Redesigning a nanobody against a Lactobacillus DUF806 family protein

The target was a DUF806 family protein from Lactobacillus: MISPPITEVYKLIAKQDYDWLDLLASGNKAPDATGKYTSILIQNADETPDGIRNNRSTLIRFRIEIQIFFKKGFSQNIYEKRQVIEDLLQDDGWILSDERPPVPDPKTQQTFMTIYFIKNYRRK

The starting nanobody, numbered sequentially rather than by an antibody scheme, was: DVQLVESGGGLVNPGGSLRLSCAASGRMSSRNSMGWFRQAPGKEREFVVAILKTGIPFDAVSLEGRFTISRDNAKNTVYLQINSLRPEDTAVYYCASTNRRVLIIDEGGSFLKYWGQGTLVTVSS

The two are predicted to dock like this:
């Protein structure tokens, strides 16, 4: 059985040890009520069977959602940071499938950006 | 390289409070993020609270703010204040730290490199 490669993506980003990034979290964690730190949240967004042969799936396509929450008063270029993350994942074989404009988070009022990536995995 | 030792566990009554300590020895930087996890009997280890390299805490929402983390850099020690203790808080509490500046939080703490041996907190029913 294959599961979403969320751990691989966390490890990939953490390895860079970016000075501007404070926290990597899964979607099960407490909301950031303070807005005092820059974080990345990675979630499985979709799973799609693929590679149908003899009425059986041979591949699974994972779609992941990456949200970048910038601390209040973040002084660096947020589009540059998005590009850094996009380049990193694309270099690791992920395909950028969607990106959303920055919006305020209604809970914390942090600016956040959302990007989506897809990658196919063999079932066996 | 880095050793973490928890202390302060024990038996407490419901509604009581307890303060756990995590003393770090070896090459520990004030820039290392540190966190507390717990494991109740027969359950998976779960995240409780962490203190980021900036000194800002990050906690699990399900704990309703009853858990407060603080750091004393002069003593190389992190504290966990547990208030309004409930029987479901009974667990072995573990201190953990990363060898990186960024903190990675998953439920089991699989990305944290340094772990203490744990201290038992028992809340009588």
């Amino acid at each position: 059985m294959i599961s979403p490669p969320i751990t691989e993506v966390y490890k990939l980003i953490a390895k860079q040890d970016y000075d501007w990034l404070d926290l990597l979290a899964s979607g099960n964690k407490a909301p950031d009520a303070t807005g005092k730190y820059t974080s990345i949240l990675i979630q499985n967004a979709d799973e799609t069977p693929d590679g149908i042969r003899n009425n059986r799936s041979t591949l699974i396509r994972f779609r992941i959602e990456i949200q970048i929450f910038f601390k209040k008063g973040f002084s660096q270029n947020i589009y540059e940071k998005r590009q850094v993350i996009e380049d990193l994942l694309q270099d690791d074989g992920w395909i950028l499938s969607d990106e959303r404009p920055p919006v305020p988070d209604p809970k914390t009022q942090q600016t956040f950006m959302t990007i989506y990536f897809i990658k196919n995995y063999r079932r066996k | 390289d880095v050793q973490l030792v928890e202390s302060g566990g024990g038996l407490v009554n419901p509604g009581g409070s307890l303060r756990l300590s995590c003393a770090a020895s070896g090459r520990m930087s004030s820039r290392n993020s540190m966190g507390w996890f717990r494991q109740a009997p027969g359950k998976e280890r779960e995240f409780v609270v962490a203190i980021l390299k900036t000194g800002i805490p990050f906690d699990a929402v399900s704990l309703e703010g009853r858990f407060t983390i603080s750091r004393d850099n002069a003593k190389n020690t992190v504290y966990l204040q547990i208030n309004s203790l409930r029987p479901e808080d009974t667990a072995v509490y573990y201190c953990a730290s990363t060898n990186r500046r960024v903190l990675i939080i998953d439920e089991g703490g699989s990305f944290l490199k340094y772990w203490g041996q744990g201290t038992l907190v028992t809340v009588s029913s």

All structures and outcomes here were predicted by computation, and none was tested experimentally.

The first round put leucine in place of the binder's Phe58, lysine in place of Arg101, proline in place of Ile104 and tyrosine in place of Phe111. Predicted binding was far weaker. The original residues had touched much of the target site, including Tyr37, Asp17, Leu24 and Tyr10. The variant could not be placed reliably, and no single swap could be blamed.

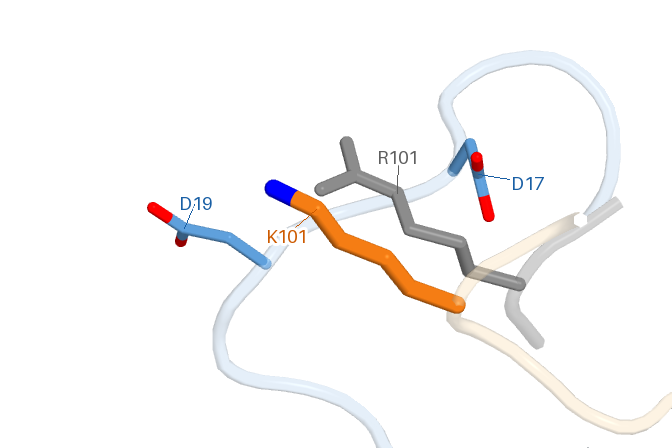
Lysine (orange) in place of Arg101 (gray), with target Asp17 and Asp19 (blue). The close-ups each come from a single predicted structure, whose polar contacts are dashed; the description keeps to bonds found in a majority of the models.

Leucine in place of Ile56, in CDR2, ranked lower than the starting design. Isoleucine had rested against target Lys36 and Tyr37. With no dependable pose for leucine, the contacts left the loss unexplained.

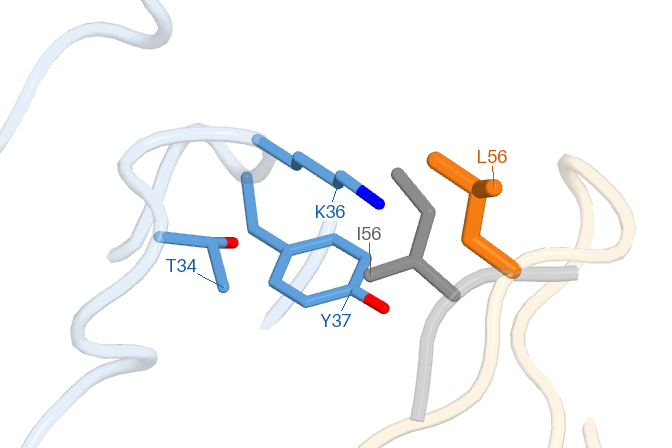
Leucine in place of Ile56, with target Thr34, Lys36 and Tyr37.

Next came proline in place of Lys53, asparagine in place of Phe58, and phenylalanine in place of both Arg100 and Ile104. Predicted affinity fell sharply, and the starting design remained the current lead. No convincing complex emerged. Losing Lys53's salt bridge to target Asp22 was one of several possible causes.

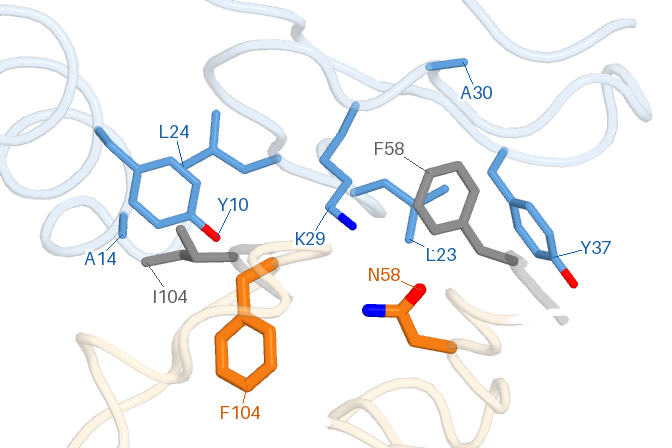
Phenylalanine in place of Ile104 and asparagine in place of Phe58, with target Ala14, Leu23, Leu24 and Tyr37.

Round four combined tyrosine in place of Ile56, aspartate in place of Phe58, lysine in place of Arg101 and leucine in place of Ile104. Predicted binding was stronger, and this became the current lead. The pose shifted, leaving positions 56 and 58 without steady contacts. Lys101 kept a backbone hydrogen bond to target Asp17 but lacked arginine's salt bridges, and binder Lys53 lost its own to Asp22.

Meanwhile CDR3 engaged target Tyr10 more closely. Leu104 packed against it as well as Ala14 and Leu24, and the backbones of binder Ile105 and Asp106 hydrogen-bonded to it, with Ile105 giving up its bond to Leu24. These gains may have outweighed the losses, though the credit belonged to the swaps as a group.

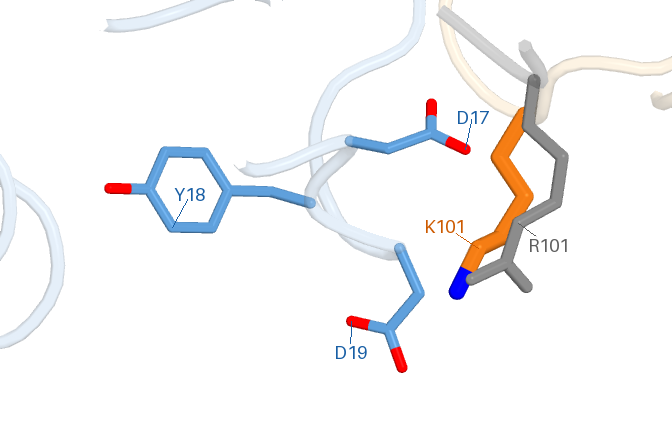
Lysine in place of Arg101, with target Asp17, Tyr18 and Asp19.

Methionine in place of Phe111 left predicted binding about the same and was not kept. Both side chains lay against target Tyr10 and Lys11, suggesting that a flexible hydrophobic chain could stand in for the ring.

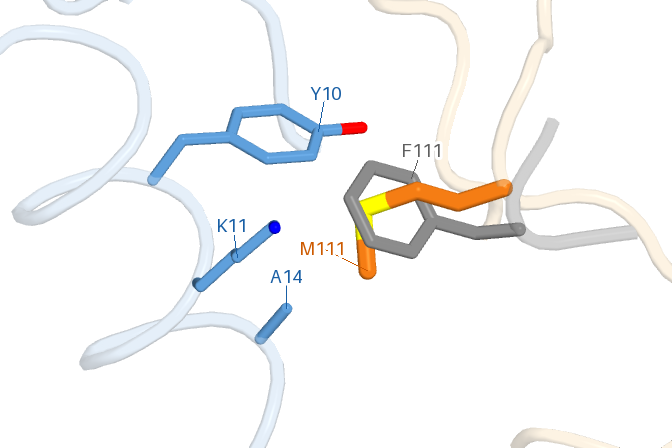
Methionine in place of Phe111, with target Tyr10, Lys11 and Ala14.

Lysine in place of Leu103 was predicted to diminish binding greatly. Leucine had covered target Leu23 while its backbone paired with those of Asp22 and Leu24. The variant had no trustworthy pose, perhaps because burying a charge against a nonpolar side chain is costly.

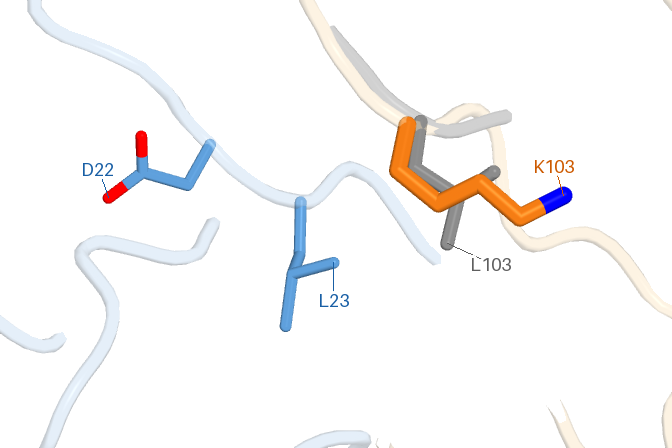
Lysine in place of Leu103, with target Asp22 and Leu23.

With histidine in place of Leu104, the design ranked far lower than the current lead. Leucine had nestled among target Tyr10, Ala14 and Leu24. A polar ring probably suited that greasy patch poorly, although its position was too uncertain to tell.

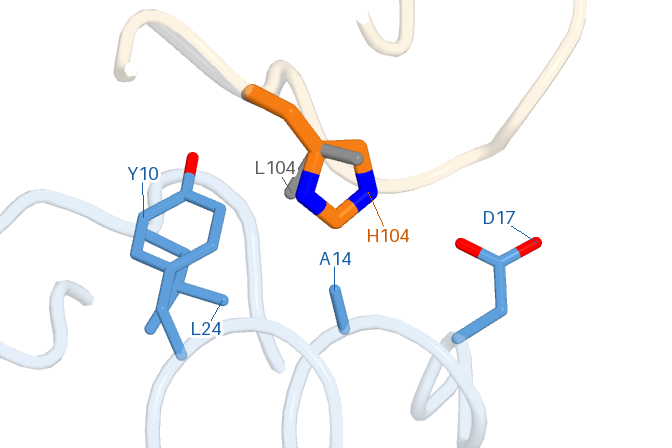
Histidine in place of Leu104, with target Tyr10, Ala14, Asp17 and Leu24.

Round eight tried leucine in place of Asp59, and predicted affinity fell steeply. This CDR2 aspartate had formed a salt bridge with target Lys36 and a backbone hydrogen bond to Tyr37. Leucine could not pair with the positive charge, which may be why no clear binding mode appeared.

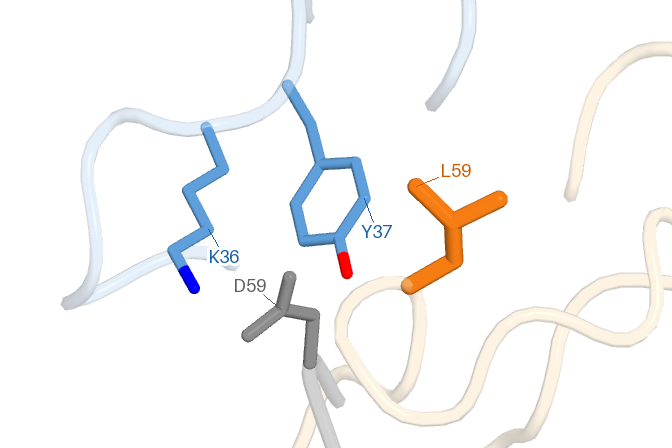
Leucine in place of Asp59, with target Lys36 and Tyr37.

Phenylalanine in place of Leu104 was expected to hurt badly, and the pose was again uncertain. Since phenylalanine is hydrophobic, polarity alone seemed unlikely to explain this position. The space among target Tyr10, Ala14 and Leu24 may have fitted a branched aliphatic chain better than a flat ring.

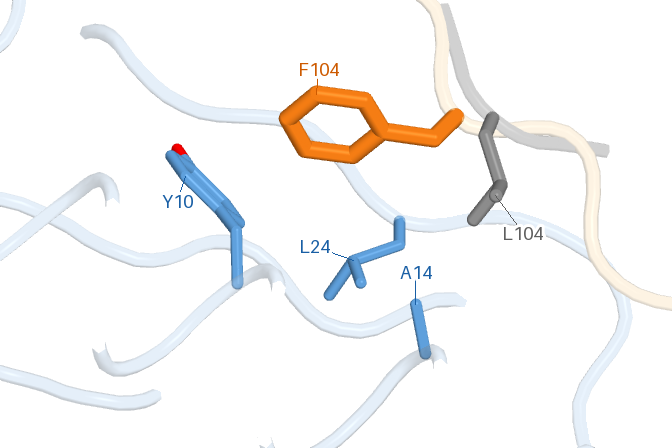
Phenylalanine in place of Leu104, with target Tyr10, Ala14 and Leu24.

Tyrosine in place of Leu52, in CDR2, made predicted binding weaker. Both residues leaned on target Tyr37, so the larger ring found no new partner, and the contacts did not explain the decline.

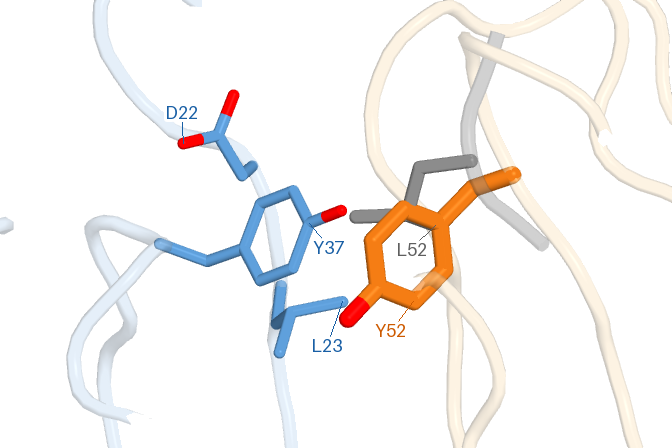
Tyrosine in place of Leu52, with target Asp22, Leu23 and Tyr37.

Glycine in place of Phe111 ranked lower. Without a side chain, this position lost its packing against target Tyr10 and Lys11. New contacts elsewhere, including a restored backbone bond from binder Ile105 to target Leu24, apparently did not compensate. Together with methionine's result, this suggested that nonpolar bulk mattered here.

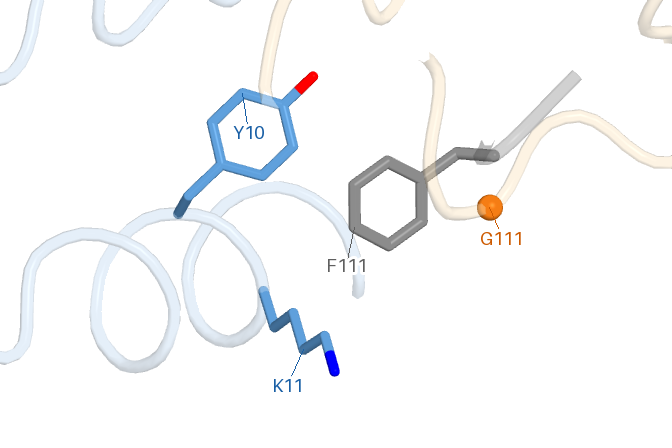
Glycine in place of Phe111, with target Tyr10 and Lys11.

Round twelve brought serine in place of Gly55, isoleucine in place of Leu103, glutamate in place of Asp106 and leucine in place of Phe111. Predicted binding was much weaker, with no reliable pose. Asp106 had hydrogen-bonded to the side chain and backbone of target Ser26, an arrangement that a longer acid might have upset, but its effect could not be separated from the others.

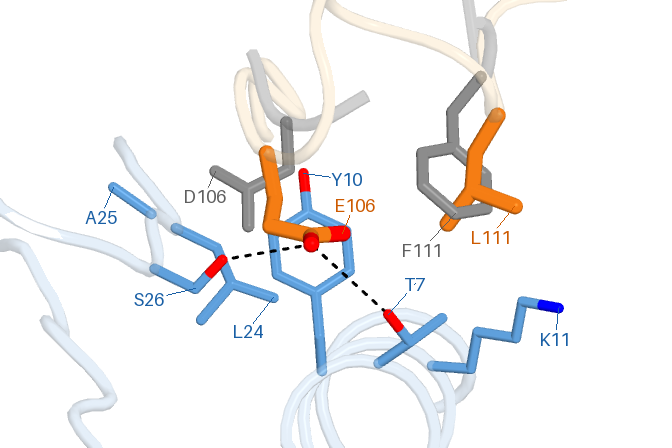
Glutamate in place of Asp106 and leucine in place of Phe111, with target Tyr10, Lys11, Ala25 and Ser26.

Asparagine in place of Thr54, in CDR2, was predicted to boost binding and joined the current lead. Threonine had only grazed target Asp22 and Tyr37, and asparagine made no lasting contact, so the interface offered no evident reason for the gain.

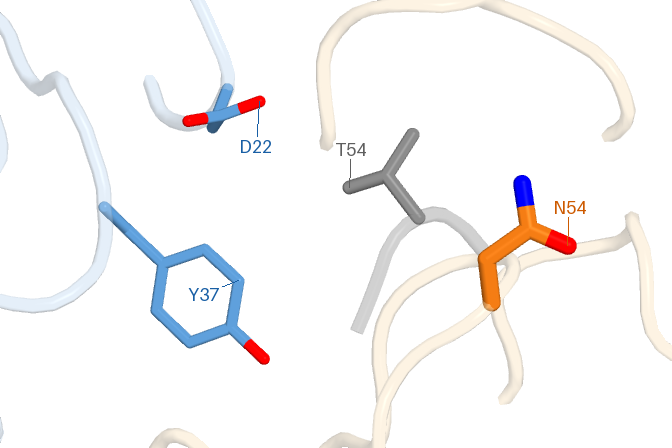
Asparagine in place of Thr54, with target Asp22 and Tyr37.

Then came tryptophan in place of Leu52, glutamate in place of Arg100, aspartate in place of Leu104 and valine in place of Ile105. Predicted affinity fell a long way, and the binder could not be confidently positioned. In the earlier pose, Glu100 would have faced the like-charged target Asp17, and Asp104 the hydrophobic patch around Leu24. Both were plausible liabilities, but neither was tested alone.

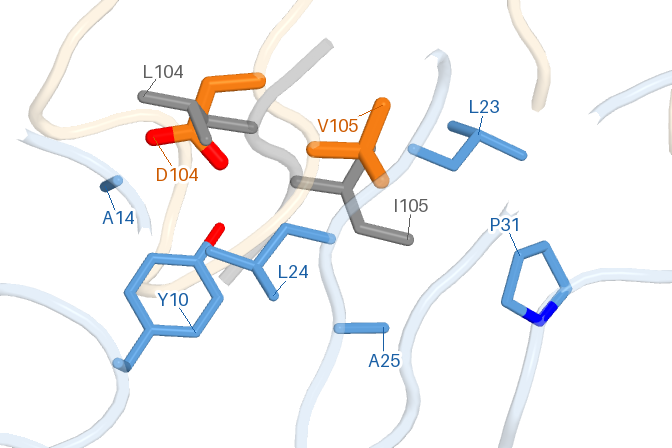
Aspartate in place of Leu104 and valine in place of Ile105, laid onto the earlier pose, with target Tyr10, Ala14, Leu24, Ala25 and Pro31.

With threonine in place of Val102, predicted affinity rose, and the swap was kept. Threonine has nearly valine's shape, and it preserved the packing against target Leu21 and Leu23 and the backbone bond to Asp17. Its hydroxyl added hydrogen bonds to the backbones of target Tyr18 and Leu21, while binder Arg100 gained a salt bridge with Asp17. Satisfying those polar groups without adding bulk probably accounted for the gain.

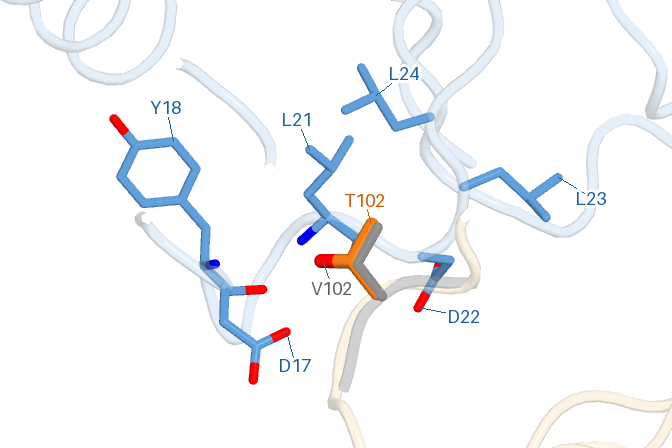
Threonine in place of Val102, with target Asp17, Tyr18, Leu21 and Leu23.

That design was the best overall, carrying Asn54, Tyr56, Asp58, Lys101, Thr102 and Leu104. It ranked far higher than the start, with a moderately confident predicted interface, and its sequence was: DVQLVESGGGLVNPGGSLRLSCAASGRMSSRNSMGWFRQAPGKEREFVVAILKNGYPDDAVSLEGRFTISRDNAKNTVYLQINSLRPEDTAVYYCASTNRKTLLIDEGGSFLKYWGQGTLVTVSS

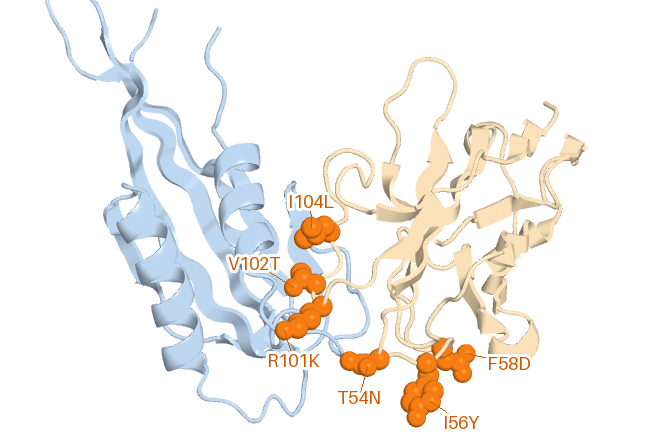
The final complex, with the target pale blue, the binder pale orange and the changed side chains as orange spheres.

For this target, the predictions favored an interface carried by CDR3. They preferred a small hydroxyl side chain at binder position 102 to reach the target backbone, leucine at 103 over target Leu23, leucine at 104 among Tyr10, Ala14 and Leu24, and a sizeable hydrophobic residue, phenylalanine or methionine, at 111. Around that core, binder Asp59 paired with target Lys36, Arg100 with Asp17, and Asp106 with Ser26. Asparagine was favored at 54, for unclear reasons. The predictions argued against a positive charge at 103, rings at 104, losing the acid at 59, removing the side chain at 111, tyrosine at 52 and leucine at 56.